Designing a minibinder against spore protease YyaC

The target, spore protease YyaC from a Clostridiaceae bacterium: MKDYIDVHKRGAAYDLSRAVNKRISSIPFDKTIIVLCIGTDRSTGDSLGPLVGYRLGKYRLPYIKVIGNLEWPVHAANLDQTLKRIKSETPHHFIIAIDACLGMPGHVGRITVGNGPIRPGAGLKKDLPETGDMHVTGIVNHGGWMEFMVLQNTRLSLVMKMAETIADGLHHALWKYNRSRMEYMSRSIR

The starting design, a 66-residue minibinder: MKKIVKKMPNALRTLFNGTYAAGHETGVIDYDALALIDKVTEEVDALKEANGGTDEDMAKTEDDDN

Predicted structure:
């Protein structure tokens, strides 16, 4: 079952944190959680992932890997190599995939939290692998026509607010997970 | 008791927003505030389950999440 958060409602980040925590609280502590932020800053609509990575990267989250940001984005040209690197360097992992998408006009500003992978990229980015063990996606504009033009004409203020909401909600959920992990490791040693 | 349960989720949302707004402004997250948010969230969730496991009484507010 998916959770839907309207970025314009008060408390969206708190509600997002709860939705993420419901899905990550049972992840075995021998797995490394990776937040994989997909997109580029070359269009406003595709910048959601990199903006999440940028904001989330300013927080201290030990034992959590954040991959993809404004300086070092993960996009169609390097997604396959990034996934191969993750498998090689972090074989026991859980990926939370972050990406922008297009949707119904009445759903613009909706953030979706769900189990399972996404197929990243809207429009013309075919043949990209399914990515993630869970996902957080933001509907940045409507779909169904000229998707490359729609992504370029997406309002930056909306994308920024969605990125703030996702990053703050993720930070809280991941911090809570880290506390539980550290408590478990302490009891296991003693 | 029902008024406290209806008001507490919005109070938690306000505290959450304030904690992260301040963290962004100062560069430092108040982790004691986050721990308090978690503790109160668990208490509110336990009260909601004792009241029948749904937010039916709170559906009238239109502010509820899932």
């Amino acid at each position: 079952m998916k959770d839907y958060i309207d970025v314009h409602k008060r408390g969206a980040a708190y509600d997002l944190s709860r939705a993420v925590n419901k899905r990550i609280s049972s992840i075995p502590f021998d797995k490394t959680i990776i937040v994989l932020c997909i997109g580029t800053d070359r269009s406003t609509g595709d910048s959601l992932g990199p903006l999440v990575g940028y904001r989330l990267g300013k927080y201290r989250l030990p034992y959590i890997k954040v991959i993809g940001n404004l300086e070092w984005p993960v996009h169609a040209a390097n997604l396959d190599q990034t996934l191969k690197r993750i498998k090689s360097e972090t074989p026991h992992h859980f990926i939370i995939a972050i990406d922008a998408c297009l949707g119904m006009p009445g759903h613009v500003g909706r953030i979706t939290v769900g189990n399972g992978p996404i197929r990243p990229g809207a429009g013309l980015k075919k043949d990209l692998p399914e990515t993630g063990d869970m996902h957080v996606t933001g509907i940045v504009n409507h779909g169904g026509w000229m998707e490359f033009m729609v992504l370029q004409n997406t309002r930056l203020s909306l994308v920024m607010k969605m990125a703030e909401t996702i990053a703050d909600g993720l930070h809280h959920a991941l911090w809570k997970y880290n506390r539980s992990r550290m408590e478990y490791m302490s009891r296991s040693i003693r | 008791m029902k008024k406290i349960v209806k008001k507490m989720p919005n109070a938690l949302r306000t505290l959450f927003n304030g904690t992260y707004a301040a963290g962004h402004e100062t560069g430092v997250i108040d982790y004691d505030a986050l721990a308090l948010i978690d503790k109160v969230t668990e208490e509110v969730d336990a009260l909601k389950e004792a009241n029948g496991g749904t937010d039916e009484d709170m559906a009238k507010t239109e502010d509820d999440d899932n």

The site is largely helical, with target Y14, Y59, H171, H172 and W175 offering rings to pack against and charged residues such as R18 and R179 nearby. The binder covers it with two helices. All structures and changes in binding here are computed, and none is confirmed by measurement. Each mutant is made from and compared with the incumbent, the best design so far.

The first mutant changes F to Y at position 16 and D to S at 45. F16 packs on target A13, Y14, S17 and H172, and D45 forms a salt bridge with target R18. The pair may render the binder far less potent, and no reliable pose emerges. Serine cannot keep the salt bridge, though either substitution could be responsible.

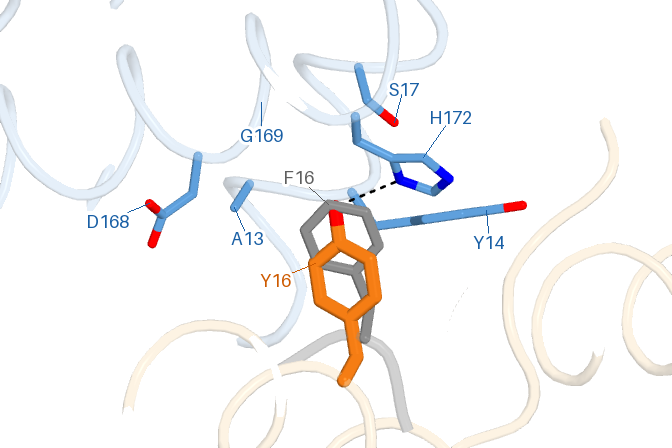
F to Y at 16 near target Y14 and H172, with the old side chain gray, the new one orange and target residues blue. Dashes in these pictures mark polar contacts in a single prediction; the text follows the consensus of the predictions, so the two can differ.

Next come L to F at 12, L to G at 34 and D to E at 45. L12 rests on target Y14, L34 on target H172 and W175, and D45 pairs with target R18. Predicted binding suffers greatly, leaving no dependable pose. Glycine removes a hydrophobic side chain and tends to loosen helices, making it a plausible cause.

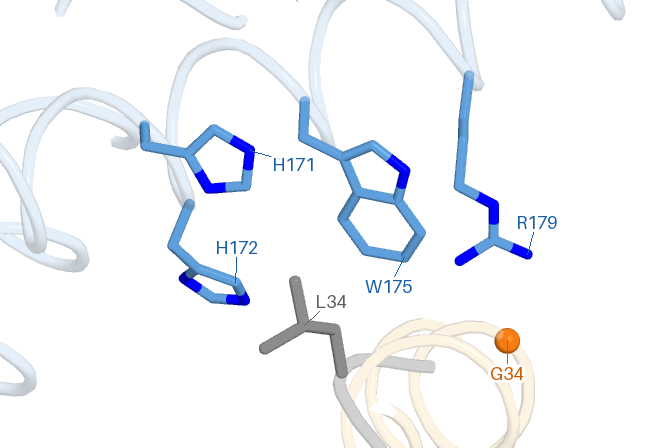
L to G at 34, overlaid on the earlier pose near target H172 and W175.

The third mutant takes L to M at 15, in the first helix, and K to Y at 60, in the tail. Neither old residue touches the target steadily. With these in place, the target is predicted to be engaged better, and this becomes the incumbent. The new residues make no steady contact either, so contacts do not explain the gain.

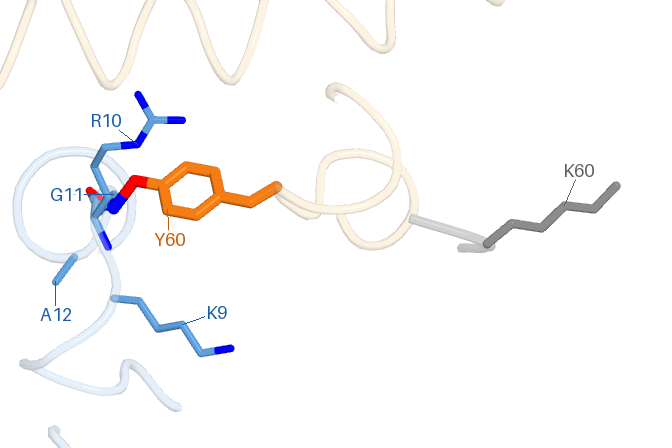
K to Y at 60 near target K9 and R10, with the old binder overlaid on the new pose.

Now P goes to Y at 9, M to T at 58 and E to D at 62, all positions without steady target contact. These may render the binder more potent, and they are carried forward. Y9 grazes target Y14 and R18, D62 grazes target K9, and binder H24 shifts its packing from target E164 to R55. Removing proline might steady the first helix, but no substitution is isolated.

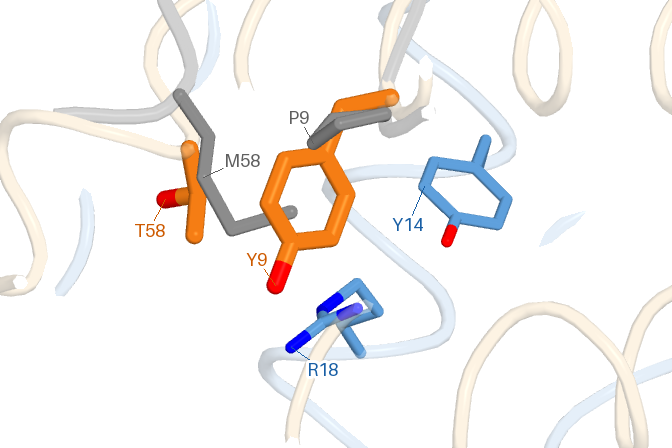
P to Y at 9 and M to T at 58, with target Y14 and R18.

The following mutant changes L to F at 12, F to I at 16, Y to V at 20 and Y to F at 31. L12 and F16 share target Y14. Y20 packs on target Y59, D168, H171 and H172, hydrogen bonding to H171 and the H172 backbone. Y31 hydrogen bonds to target H171 and packs on it and W175. Computed binding suffers severely, and the pose is uncertain. Losing rings and hydroxyls together probably strips away too much.

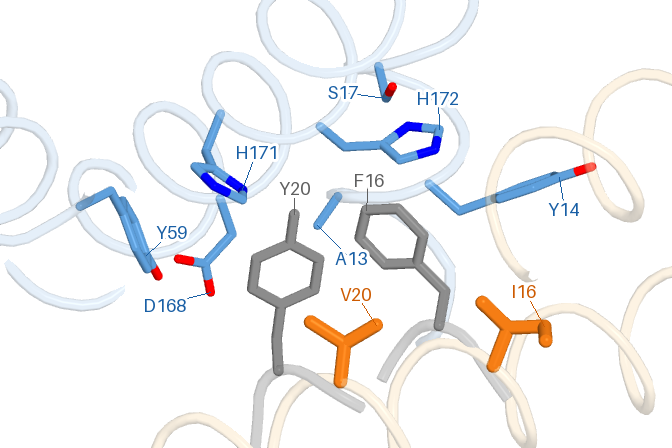
Y to V at 20 and F to I at 16, overlaid on the earlier pose near target Y14, H171 and H172.

Another takes L to Y at 12, Y to W at 20 and D to E at 38. L12 lies on target Y14, Y20 bonds to both target histidines, and D38 hydrogen bonds to target H172 and packs on K176. The target is predicted to be engaged far worse, with no trustworthy pose. Each replacement is larger, so crowding is possible, and tryptophan lacks the hydroxyl of Y20.

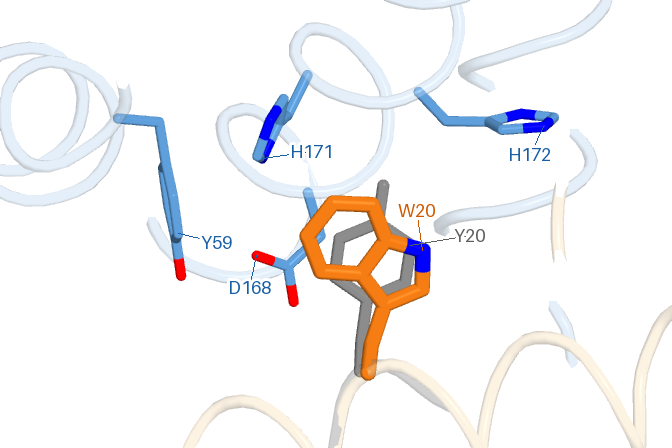
Y to W at 20 among target Y59, D168, H171 and H172.

Then come N to D at 17, Y to E at 31 and A to E at 35. N17 brushes target R10 and G11, Y31 holds target H171 and W175, and A35 brushes target W175 and R179. The set may leave the binder about equally potent, and the incumbent stays. D17 hydrogen bonds to the target G11 backbone. E31 gives up target H171 but hydrogen bonds to W175, while E35 packs on W175 and forms a salt bridge with R179. Gains and losses may cancel.

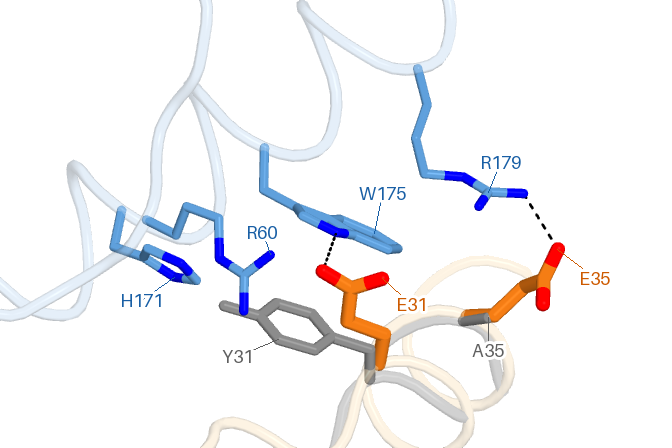
Y to E at 31 and A to E at 35 near target H171, W175 and R179.

The eighth mutant has K to T at 3, which lacks steady contact, and I to L at 29, a loop position packing on target Y59 and H171. Predicted binding is essentially unaffected, and neither is kept. L29 retains only target Y59, suggesting that its H171 contact is dispensable.

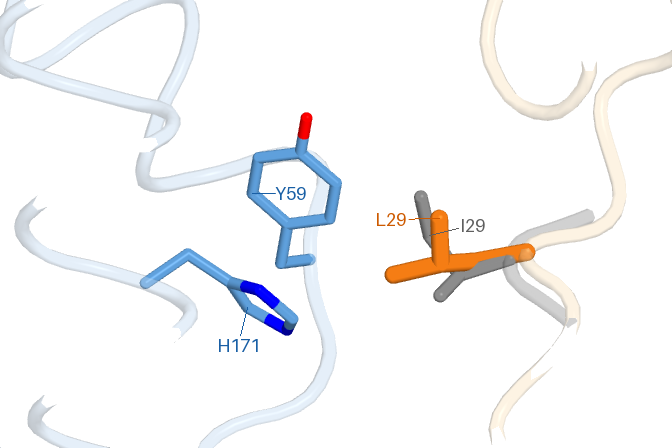
I to L at 29 beside target Y59 and H171.

Next, F goes to W at 16 and Y to F at 60. F16 sits between target Y14 and H172, and Y60 by now packs on target K9 and R10. The target is expected to be engaged about as well as by the incumbent, which stays. W16 trades target S17 for D168 and hydrogen bonds to H172, while binder Y20 loses target Y59 and binder I29 loses target H171. F60 packs as before, so the hydroxyl there seems unnecessary.

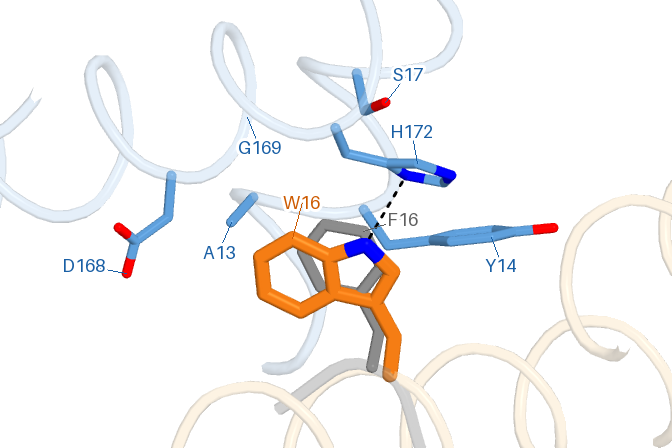
F to W at 16 among target Y14, S17, D168 and H172.

The tenth mutant combines I to T at 4, N to D at 17, I to L at 29 and G to L at 53. I4 and G53 have no steady contact, N17 grazes target R10 and G11, and I29 packs on target Y59 and H171. These may render the binder more potent, and the mutant becomes the incumbent. D17 again bonds to the target G11 backbone, L29 keeps target Y59, and binder F16 loses target S17. The new bond may help, but D17 and L29 each appeared in a neutral mutant, and T4 and L53 make no steady contact, so the cause is unresolved.

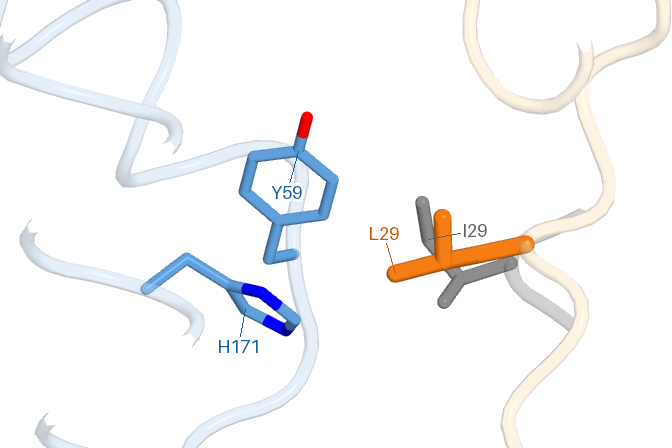
I to L at 29 with target Y59 and H171.

Now F goes to Q at 16, H to S at 24 and L to K at 34. F16 packs on target A13, Y14 and H172, H24 hydrogen bonds to and packs on target R55, and L34 covers target H172 and W175. Modelled binding suffers greatly, and the pose shifts. Q16 keeps only target H172, S24 grazes target Y14, K34 bonds to target Y59, and binder Y31 loses target H171. Polar side chains probably cannot replace the hydrophobic packing.

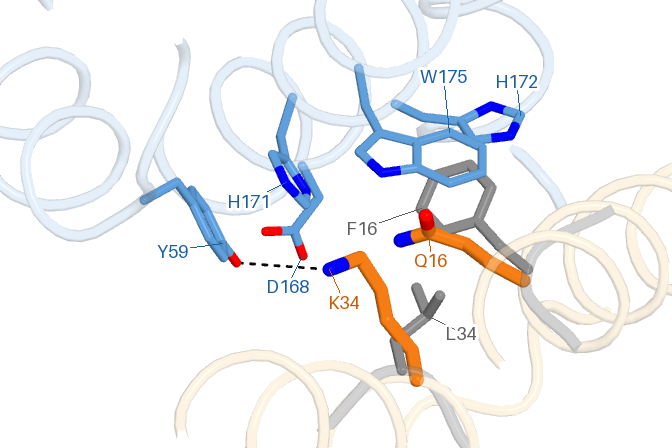
F to Q at 16 and L to K at 34 near target Y59, H172 and W175, with the old binder overlaid on the new pose.

The next substitutions are T to D at 41, Y to D at 60 and N to D at 66. T41 hydrogen bonds to target Y14, Y60 packs on target K9 and R10, and N66 has no steady partner. The target is predicted to be engaged worse. D41 keeps the bond and pairs with target R18, and D60 pairs with target R10. However, binder I37 leaves target Y14 and binder D62 loses its salt bridge to target K9. The new charges may not repay the lost packing.

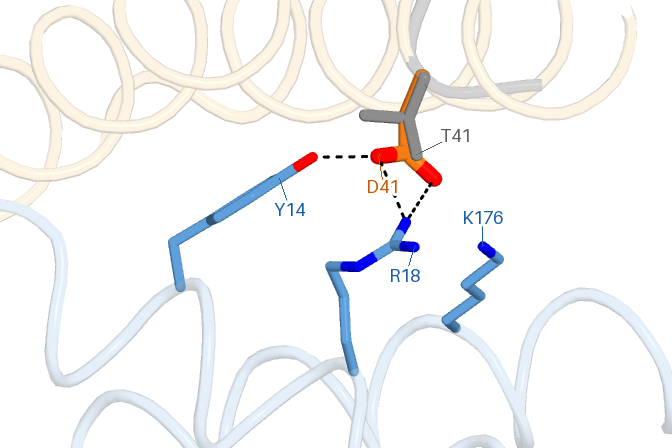
T to D at 41 near target Y14, R18 and K176.

Another mutant changes D to N at 17, Y to A at 31 and Y to K at 60. D17 bonds to the target G11 backbone, Y31 holds target H171 and W175, and Y60 lies on target K9 and R10. These may render the binder far less potent, with no credible pose. Earlier incumbents carried N17 and K60, which casts suspicion on A31, too short to reach W175 as tyrosine and glutamate do.

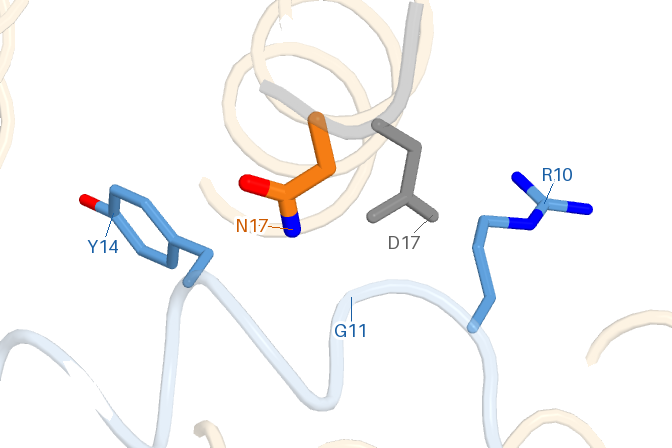
D to N at 17, overlaid on the earlier pose near target R10, G11 and Y14.

Then F goes to Y at 16, D to M at 45 and D to E at 62. F16 packs on target A13, Y14 and H172, while D45 and D62 form salt bridges with target R18 and K9 respectively. Predicted binding suffers. Y16 keeps the packing and hydrogen bonds to target H172, and binder Y9 gains target Y14 and R18. But both salt bridges vanish and binder I37 leaves target Y14, which are likelier causes than the added hydroxyl.

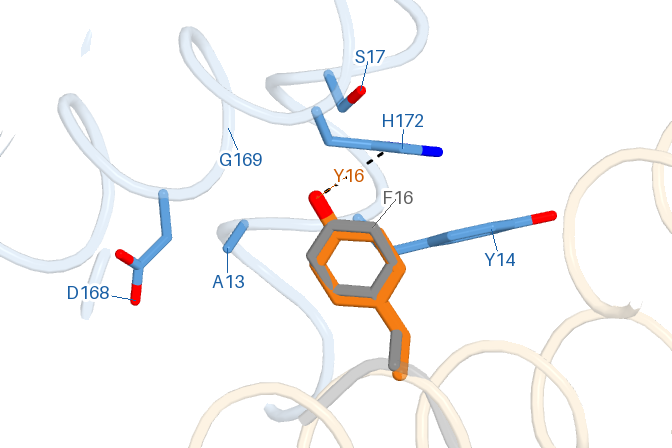
F to Y at 16 among target A13, Y14 and H172.

A further mutant takes A to G at 35, D to N at 38 and Y to Q at 60. A35 grazes target W175 and R179, D38 engages target H172 and K176 and pairs with R179, and Y60 packs on target K9 and R10. The target is predicted to be engaged far worse, and no pose is convincing. A lost charge, a looser helix and a missing ring could each contribute.

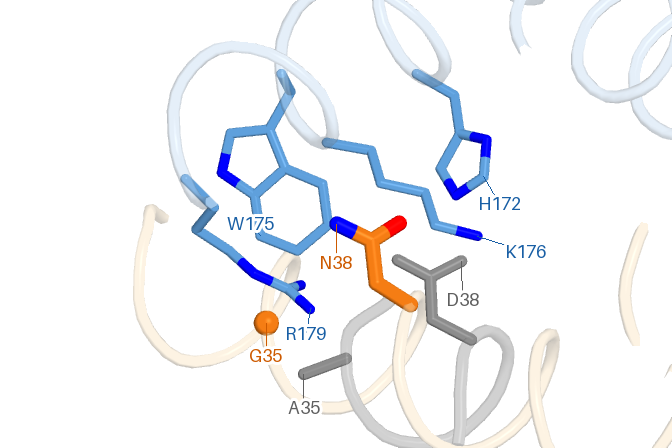
D to N at 38 and A to G at 35, overlaid on the earlier pose near target H172, W175 and R179.

The best design is the tenth mutant, which also inherits the third and fourth and is predicted to bind far better than the start, with a confidently modelled interface: MKKTVKKMYNALRTMFDGTYAAGHETGVLDYDALALIDKVTEEVDALKEANGLTDEDTAYTDDDDN

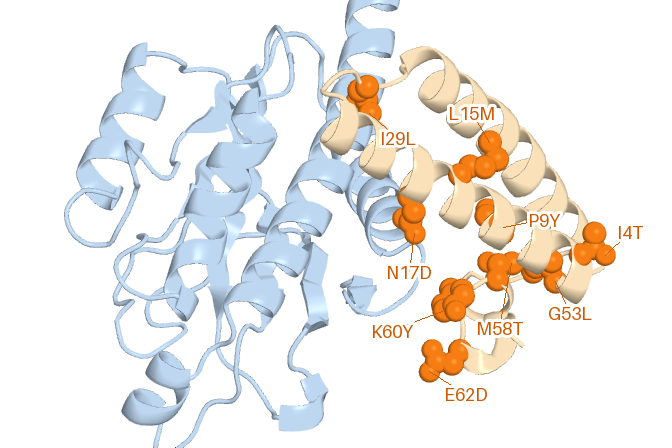
The final complex, target pale blue and binder pale orange, with side chains that differ from the start as orange spheres.

The predictions favor a binder that packs closely on the target's rings. That means an aromatic residue at 16 between target Y14 and H172, tyrosine at 20 for target H171 and H172, and leucines at 12 and 34 for target Y14 and W175. Position 31 appears to need a side chain that reaches target W175, while 29 accepts isoleucine or leucine against target Y59.

Around this core, they favor H24 for target R55, aspartate at 17 for the target G11 backbone, and aspartates at 38, 45 and 62 for target R179, R18 and K9. A ring at 60 suits target K9 and R10. Mutants with bulk at 12, glycine in the second helix, polar residues at both 16 and 34, or a replacement for Y20, D38 or D45 all fare worse in the models, and extra salt bridges do not guarantee a gain. Since every mutant combines substitutions, these single-position preferences remain inferences.